# Fitting a minibinder to a hemerythrin-like protein

How do you cover exposed aromatic and aliphatic side chains without stranding the charged and polar groups beside them? This site on a bacterial hemerythrin-like domain-containing protein poses that problem to a 70-residue minibinder, which meets it with two helices and their adjoining loops. All structures and binding effects here are model predictions, not experimental findings.

Target sequence: MTGLTWNRIKHDVKVDKMNEQHKLLFNILDSLYKVMENKDDRNALVKIINDLITYSKQHLTTEEALLEKYDYPELAEQKEQHKLFIAKIEEFKEDFRKNHFMLHFNMAIFLKTWISNHIEVLDKKYSQFLNDRGVF

Starting binder sequence: MFTALIRYMYRLLKENPERFRKEGLKDVAKFVKESGASKEVKKDFDKFIDLIKEGKYEEALEILEDFLSN

A model of the two together, with the target as the first chain:
Amino acid sequence: MTGLTWNRIKHDVKVDKMNEQHKLLFNILDSLYKVMENKDDRNALVKIINDLITYSKQHLTTEEALLEKYDYPELAEQKEQHKLFIAKIEEFKEDFRKNHFMLHFNMAIFLKTWISNHIEVLDKKYSQFLNDRGVF
Amino acid sequence: MFTALIRYMYRLLKENPERFRKEGLKDVAKFVKESGASKEVKKDFDKFIDLIKEGKYEEALEILEDFLSN
């Protein structure tokens, strides 16, 4: 058990659609920890990487479009962080191809750090702005 | 999460100690730096890394066993 579960106190960005999409990332992280318990499952790791790609295309695009629609003043910072997230996923794909020794370990650390720095901090910054404009 | 990562690290070191020494230490150092670990935990990981560099793999495994016991 990872011990990292979507938690209303830490992870609620006060926008239902964003909360639901963020929960998908927590599911991917939980799957990664389960794969780490079974180190021989490369097919499961490919699925996790593909799920991260799908997550980034769907969630990050939706989040950026929402913030753009309401002219969120810090949208540029969100977009820059999203570019870094996508670049990191590309690194994981290459590390997978090279059979990098610590890939599972590095992916788990990155995703945990992303949740802590992006969802718990950066994404919470848009909560009041969007709520003031009728977005919940 | 911390425990799961330590348990995974333990398996890698136990199963492939020389590969861990050659290919894993940079990733361990990054984990420690990014984890927000206490000064005490960081000190333990510095010793862990030094032991692996010196080929003292059983002593390094004991450090991880202590983490998993607490």
């Amino acid at each position: 058990m990872t011990g990292l579960t979507w938690n209303r106190i830490k992870h609620d960005v006060k926008v239902d659609k964003m909360n639901e999409q963020h929960k998908l990332l927590f599911n991917i992280l939980d799957s990664l920890y389960k794969v780490m318990e079974n180190k021989d499952d490369r097919n499961a790791l490919v699925k996790i990487i593909n799920d991260l790609i799908t997550y980034s295309k769907q969630h990050l695009t939706t989040e950026e479009a929402l913030l753009e629609k309401y002219d969120y003043p810090e949208l540029a910072e969100q977009k820059e962080q999203h570019k870094l997230f996508i670049a990191k996923i590309e690194e994981f794909k290459e590390d997978f191809r090279k059979n990098h020794f610590m890939l599972h370990f590095n992916m788990a650390i990155f995703l945990k750090t992303w949740i802590s720095n992006h969802i718990e901090v950066l994404d919470k910054k848009y909560s009041q702005f969007l709520n003031d404009r009728g977005v919940f | 999460m911390f425990t799961a990562l330590i348990r995974y690290m333990y398996r890698l070191l136990k199963e492939n100690p020389e590969r861990f020494r050659k290919e894993g230490l940079k990733d361990v150092a990054k984990f420690v730096k990014e984890s927000g670990a206490s000064k005490e935990v960081k000190k333990d990981f510095d010793k862990f890394i030094d032991l692996i560099k010196e080929g003292k793999y059983e002593e390094a495994l004991e450090i991880l066993e202590d983490f998993l016991s607490n």

Each mutant is made from, and compared with, the best design so far. Its mutations are carried forward only if it improves on that design.

## Two helices against a nonpolar patch

True or false: relative to the starting design, Y8T/E23I would favor binding?

Result: False; it is predicted to disfavor binding strongly. Binder Tyr8 lies against target Met36, His104 and Phe105 and hydrogen-bonds to His104, while binder Glu23 touches target Phe101. The mutant cannot be placed reliably on the target. Threonine is probably too short to replace the ring, though either mutation could be responsible.

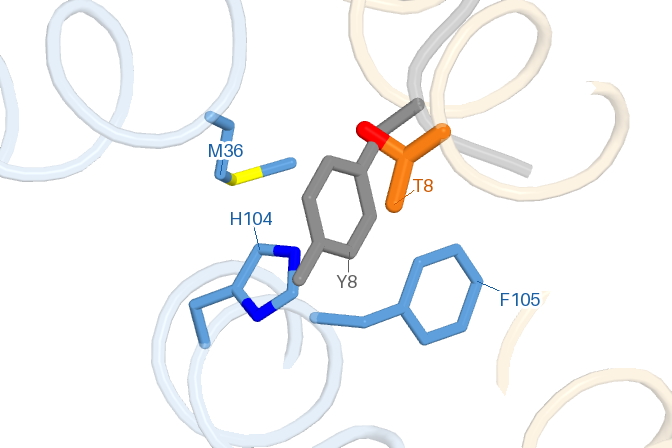
Y8T is shown near target Met36, His104 and Phe105, with the old side chain gray, the new one orange and target residues blue. The close-ups each come from a single predicted structure, whose polar contacts are dashed; the discussion ignores those that don't recur across predictions.

What does M1Y/R19L/E23I do to binding?

Result: It greatly weakens predicted binding. Binder Met1 originally rests on target Tyr33, Ala108 and Lys112. Binder Arg19 and Glu23 both touch target Phe101, and the arginine hydrogen-bonds to the backbone of target Asn99. Leucine's side chain cannot make that bond, but without a trustworthy bound structure the cause stays open.

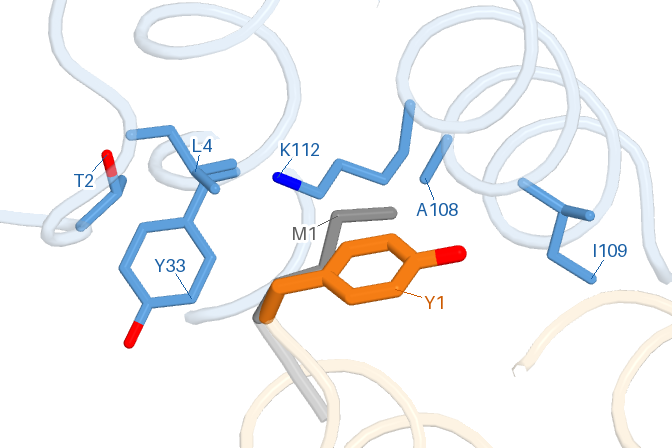
M1Y is shown with target Thr2, Leu4, Tyr33, Ala108, Ile109 and Lys112.

How would L5V/R11E/F20L change the interaction with the target?

Result: It is expected to weaken it. Binder Val5 still touches target Phe105, and binder Leu20 reaches target Phe101 and Met102. Reversing the charge at binder position 11 exchanges hydrogen bonds to the backbone of target Met36 and Glu37 for a salt bridge with target Lys39. That may be a poor trade, or the two smaller hydrophobic residues may fit less snugly.

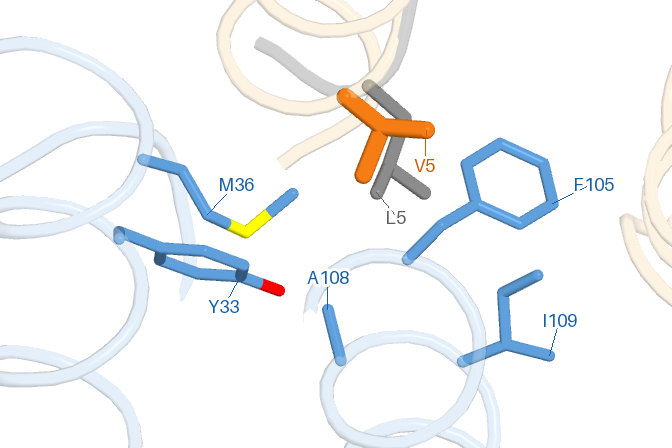
L5V is shown with target Tyr33, Met36, Phe105, Ala108 and Ile109.

How does predicted affinity respond to D27A/F31I?

Result: Predicted affinity falls sharply. Binder Asp27 touches target Met102 and hydrogen-bonds to target Asn106, while binder Phe31 covers target Phe105 and Ile109. Shrinking both plausibly removes much of the second helix's support, although no dependable arrangement of the mutant complex emerges to confirm this.

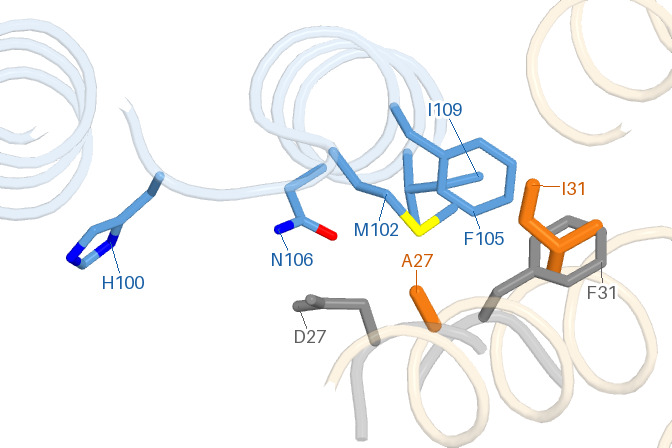
D27A/F31I is shown with target His100, Met102, Phe105, Asn106 and Ile109.

Does M9F/E15M make the binder–target association less stable?

Result: Yes, the modelled association becomes less stable. Binder Phe9 keeps methionine's contact with target Phe105 and adds target Met102, which binder Tyr8, Leu12 and Phe20 now also touch. Binder Met15, however, loses glutamate's salt bridge to target Lys39 and finds no lasting partner. The lost charge pair or an awkwardly rigid ring may outweigh the added packing.

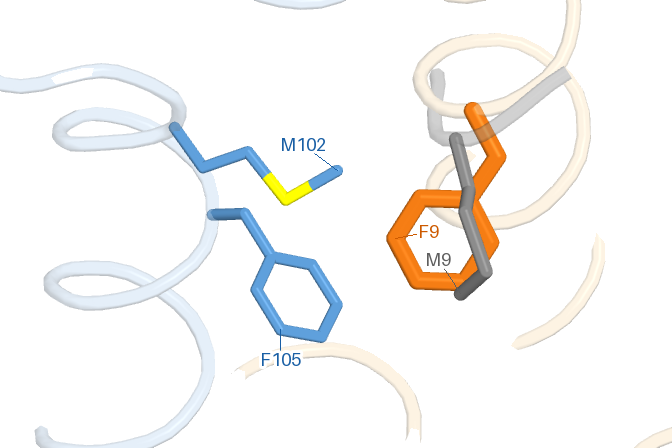
M9F is shown with target Met102 and Phe105.

True or false: R19I/D27V would favor binding?

Result: False; it is computed to disfavor binding. Binder Ile19 stays on target Phe101, binder Val27 meets target Met102, Phe105 and Asn106, and packing grows elsewhere. Yet the old side chains' hydrogen bonds to target Asn99 and Asn106 are gone. Either loss could matter, as could putting β-branched residues, which tend to suit helices poorly, into the second helix.

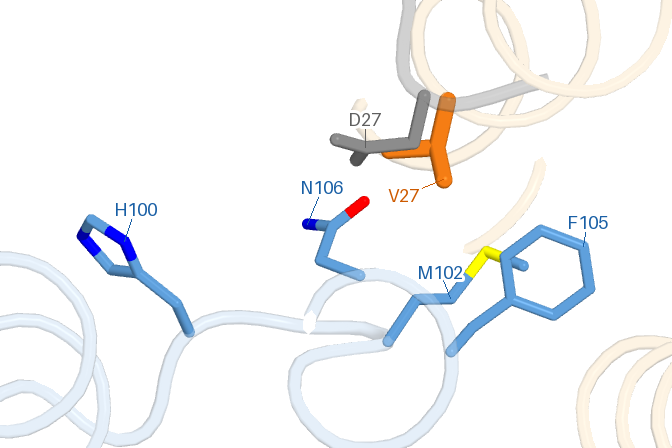
D27V is shown with target His100, Met102, Phe105 and Asn106.

## The binder's loops and neighboring helix faces

What does S35M do to binding?

Result: Nothing notable; predicted binding holds steady, and the starting design remains the best so far. Neither serine nor methionine at this binder loop position keeps hold of the target. Binder Leu12 gains a contact with target Met102, to no evident benefit.

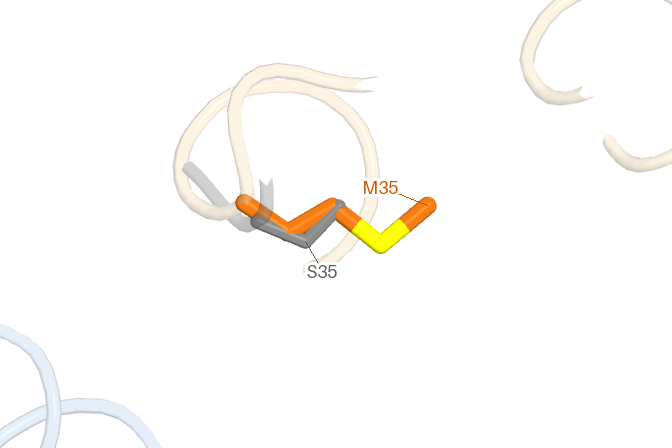
S35M is shown with no target residue close enough to draw.

How would Y8M/M9W change the interaction?

Result: It would weaken the predicted interaction. Binder Met8 spreads over target Tyr33, Met36, Phe105 and Ala108 but gives up tyrosine's packing and hydrogen bond with target His104. Binder Trp9, for all its bulk, touches only target Phe105, as methionine does. Losing the histidine contact and crowding position 9 are both reasonable suspects.

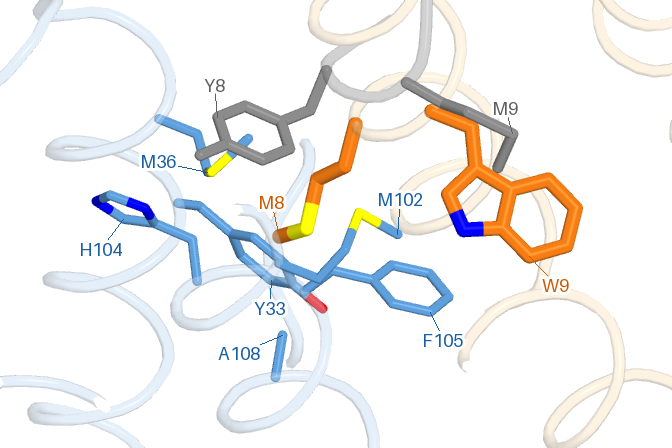
Y8M/M9W is shown with target Tyr33, Met36, Met102, His104, Phe105 and Ala108.

What change in predicted affinity follows from M1S/A4V/S35M?

Result: Predicted affinity rises, and all three mutations are carried forward. Binder Ser1 replaces methionine's packing with a backbone hydrogen bond to target Tyr33. Binder Val4 keeps alanine's contact with that tyrosine and extends to target Glu37. Since binder Met35 still has no steady partner and is neutral alone, the gain probably comes from the N-terminal pair.

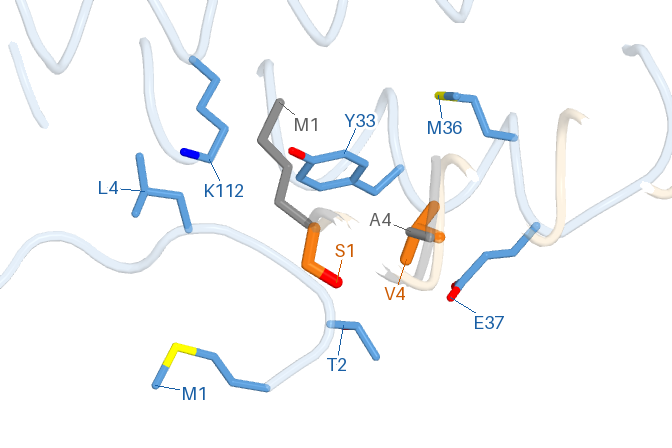
M1S/A4V is shown with target Met1, Thr2, Leu4, Tyr33, Met36, Glu37 and Lys112.

Does L5V/R19V/F20V make the association less stable?

Result: Yes, it is predicted to be less stable than with the best design so far. The valines preserve contact with target Phe105, from binder position 5, and target Phe101, from positions 19 and 20. However, the hydrogen bond to target Asn99 disappears, and binder Glu23 leaves Phe101. Short branched side chains may enclose that target ring less well.

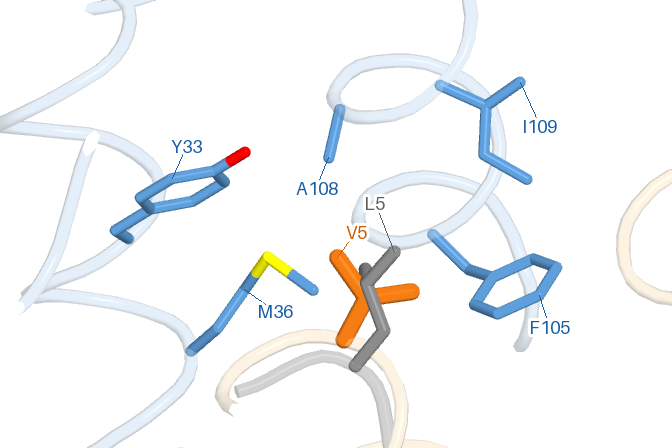
L5V is shown with target Tyr33, Met36, Phe105, Ala108 and Ile109.

True or false: K30H would favor binding?

Result: False; predicted binding is essentially unaffected, so the mutation is not kept. Binder Lys30 sits near the like-charged target Lys88. Histidine removes that pairing and grazes target Ile109, which binder Glu34 now also contacts. The apparent repulsion seems to cost little, perhaps because water screens it.

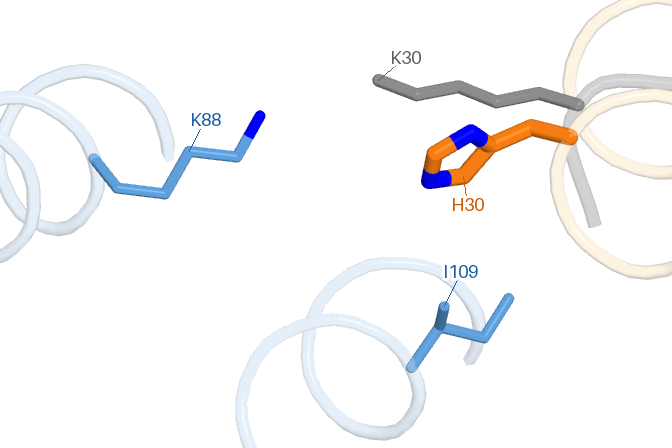
K30H is shown with target Lys88 and Ile109.

What does N16Y/A37L do to binding?

Result: It strengthens predicted binding, and both mutations are kept. Binder Tyr16, in a loop, touches target Phe101 as asparagine does, but offers it a broader, aromatic surface. Binder position 37 makes no steady target contact before or after. Elsewhere, binder Phe20 gains target Met102 and binder Met35 reaches target Ile109. Ring packing is an appealing explanation, but Leu37 might help indirectly by settling its own loop.

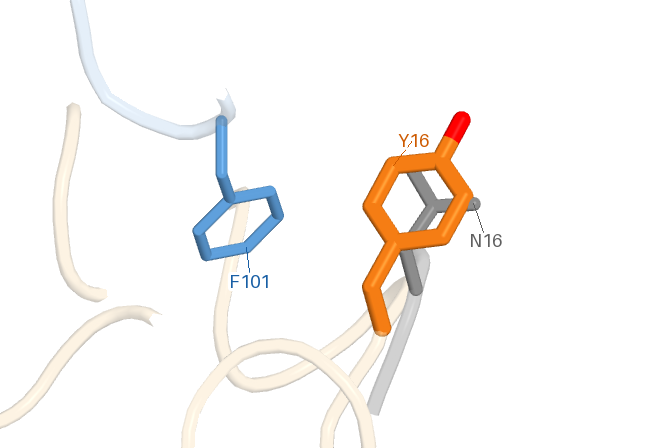
N16Y is shown with target Phe101.

## Around target Met102

How would D27L change the interaction?

Result: It is predicted to strengthen it, and Leu27 joins the best design so far. By now binder Asp27 contacts target Met102, Phe105 and Asn106, hydrogen-bonding to the last. Leucine keeps those neighbors, binder Lys30 takes over the bond to Asn106, and binder Tyr8 and Leu12 close in on Met102. This largely nonpolar spot probably prefers a helix-friendly hydrocarbon to a carboxylate, which is costly to strip of water.

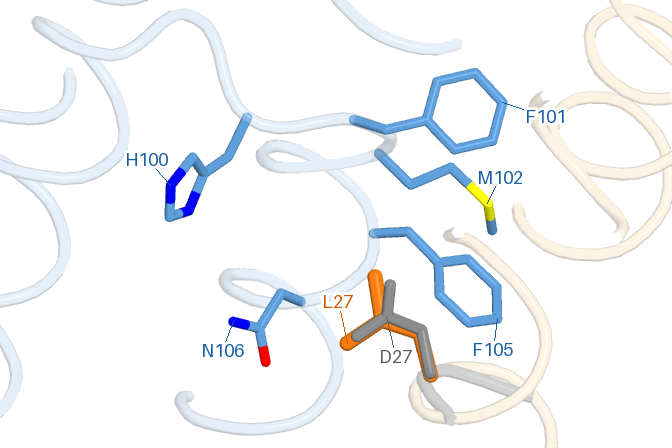
D27L is shown with target His100, Phe101, Met102, Phe105 and Asn106.

What happens to predicted affinity with M9F/E23L?

Result: Predicted affinity falls steeply. Binder Phe9 again adds target Met102 to its contact with Phe105, and binder Leu23 stays on target Phe101. Two hydrogen bonds vanish elsewhere: binder Arg19 to target Asn99, and binder Lys30 to target Asn106. The ring may nudge the helices, or Glu23 may help orient Arg19, one turn away in the binder.

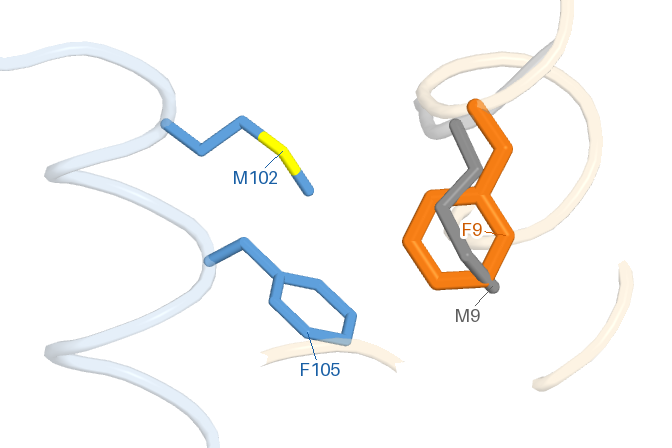
M9F is shown with target Met102 and Phe105.

Does Y8Q/R11K make the association less stable?

Result: Yes, computed stability drops. Binder Gln8 retains target Met36 and Phe105 but loses tyrosine's contacts with Met102 and His104. Binder Arg11 at this stage bonds to the backbone of target Met36 and forms a salt bridge with target Asp40, whereas lysine merely brushes Asp40. Positive charge alone may not replace arginine's broad, hydrogen-bonding tip, though the two effects cannot be separated.

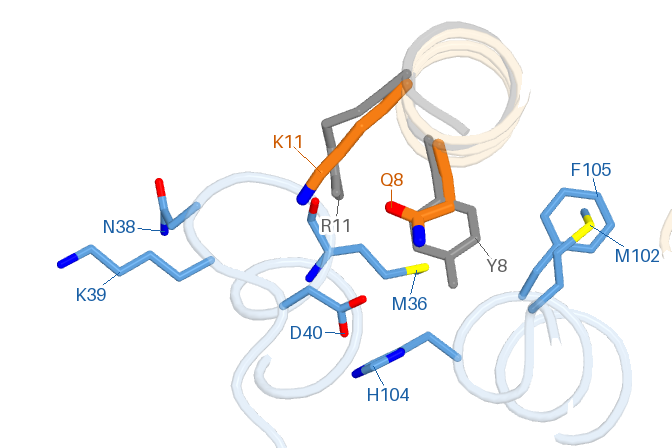
Y8Q/R11K is shown with target Met36, Asn38, Lys39, Asp40, Met102, His104 and Phe105.

## The flanks at target Lys112 and Phe101

True or false: S1F would favor binding?

Result: False; it is expected to disfavor binding severely. Binder Ser1 only skims target Thr2, Gly3 and Tyr33. Phenylalanine settles against target Tyr33, Ala108 and Lys112, like the original methionine, while binder Met35 loses a contact with that lysine. This single mutation suggests that bulk at the N-terminus interferes with the seating of the rest of the binder, consistent with the earlier mutants at this position.

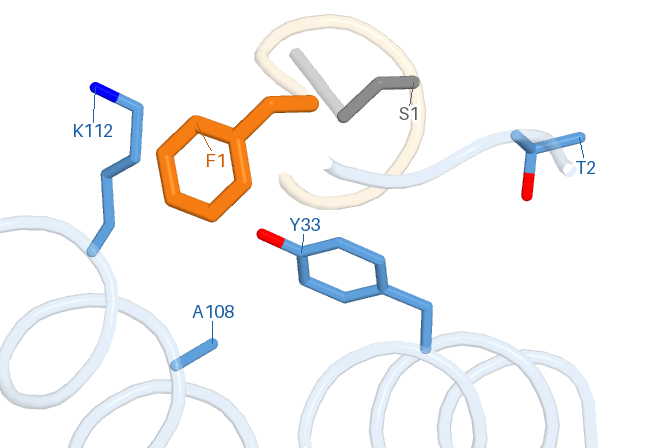
S1F is shown with target Thr2, Tyr33, Ala108 and Lys112.

What does Y16Q/E34K do to binding?

Result: Modelled binding stays about the same, and neither mutation is kept. Binder Gln16 has only a glancing contact with target Phe101. Binder Lys34 remains on target Ile109 but lacks glutamate's hydrogen bond to target Thr113. Unless the effects cancel, neither ring nor bond is essential, which cautions against crediting Tyr16 alone for the earlier gain.

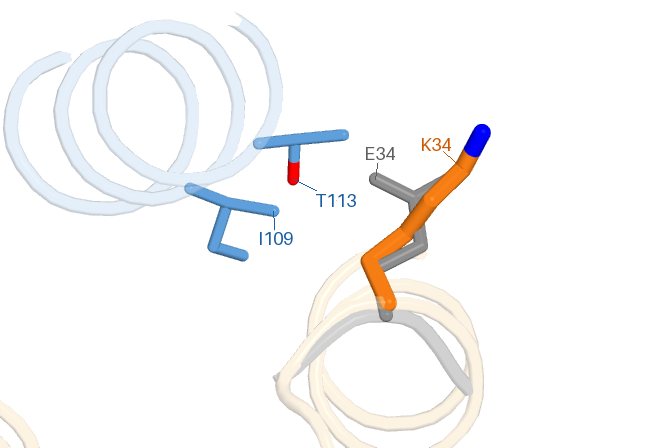
E34K is shown with target Ile109 and Thr113.

How would L5D/L12H change the interaction?

Result: It would strengthen the predicted interaction, and both mutations are carried forward. Binder Leu5 lies against target Tyr33, Met36 and Phe105. Aspartate keeps both aromatic contacts, hydrogen-bonds to the tyrosine and forms a salt bridge with target Lys112. Binder His12 preserves leucine's packing against target Phe101 and Met102 while adding a hydrogen bond to target Asp40. Either or both may help, probably because each polar group finds a partner while most packing survives.

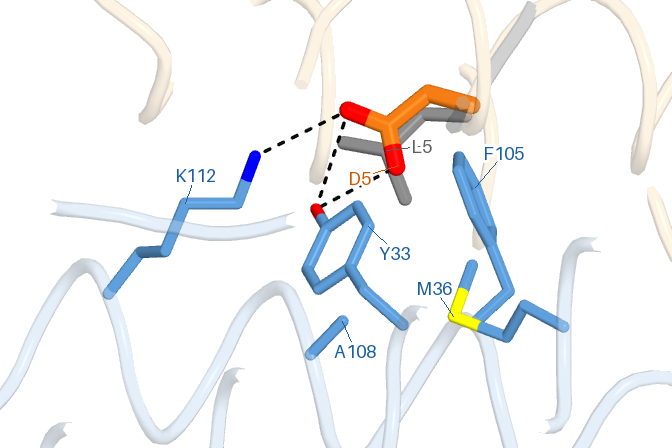
L5D is shown with target Tyr33, Met36, Phe105, Ala108 and Lys112.

How does predicted affinity change with R19K/F20Q?

Result: Predicted affinity falls a long way. Binder Lys19 holds neither target Asn99 nor Phe101, and binder Gln20 keeps target Phe101 but loses Met102. The whole binder shifts: despite some new contacts along its first helix, its Ser1 loses a backbone hydrogen bond with target Thr2 and its Val4 leaves target Tyr33 and Glu37. The original pair appears to help position even the distant end of the interface.

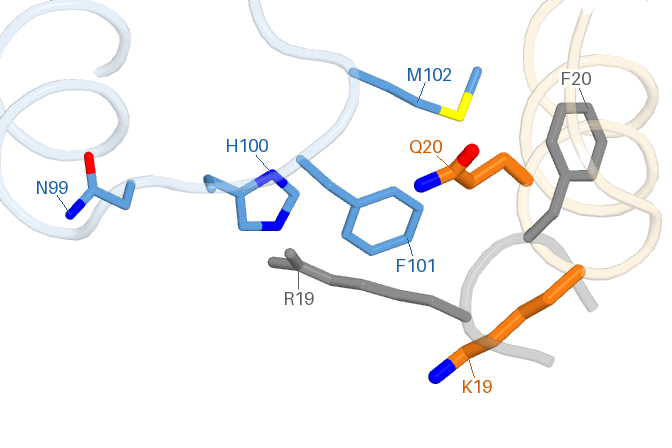
R19K/F20Q is shown with target Asn99, His100, Phe101 and Met102.

## The whole interface

The best design overall carries M1S/A4V/L5D/L12H/N16Y/D27L/S35M/A37L. It is predicted to bind far better than the starting design, and its interface is modelled with confidence.

Final binder sequence: SFTVDIRYMYRHLKEYPERFRKEGLKLVAKFVKEMGLSKEVKKDFDKFIDLIKEGKYEEALEILEDFLSN

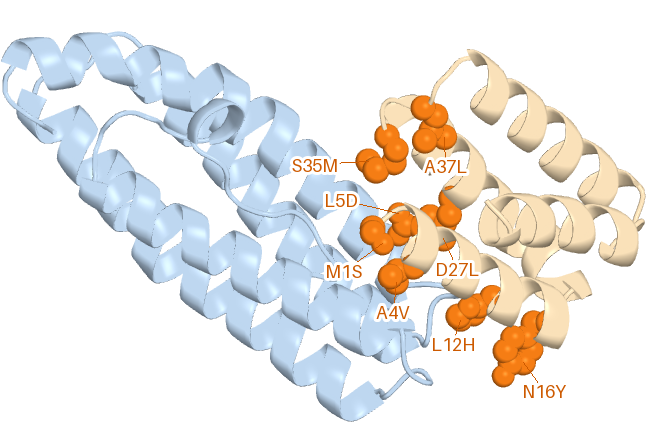
The final complex is shown with the target pale blue, the binder pale orange and the side chains that differ from the start as orange spheres.

What, then, does this target want? The predictions favor a nonpolar cover for target Phe101, Met102, Phe105 and Ile109, supplied by binder Tyr8, flexible Met9, aromatic Phe20 and Phe31, and Leu27. Only leucine's advantage is isolated by a single mutation; the others are inferred from combined changes.

Around that cover, they favor polar side chains with definite partners: binder Arg19 for the backbone of target Asn99, binder Arg11 and His12 for target Asp40, binder Asp5 for target Tyr33 and Lys112, and binder Tyr8 for target His104. They also favor a small residue at binder position 1, accompanied by valine at 4, while positions 16, 30, 34 and 35 appear more tolerant.

The predictions argue against a bulky ring at binder position 1 and, less directly, against large aromatics at 9, smaller residues at 8 or 20, hydrophobic replacements for Glu23, and exchanging either arginine, even for lysine. Added packing is favored mainly when the surrounding hydrogen bonds and the binder's seating are preserved.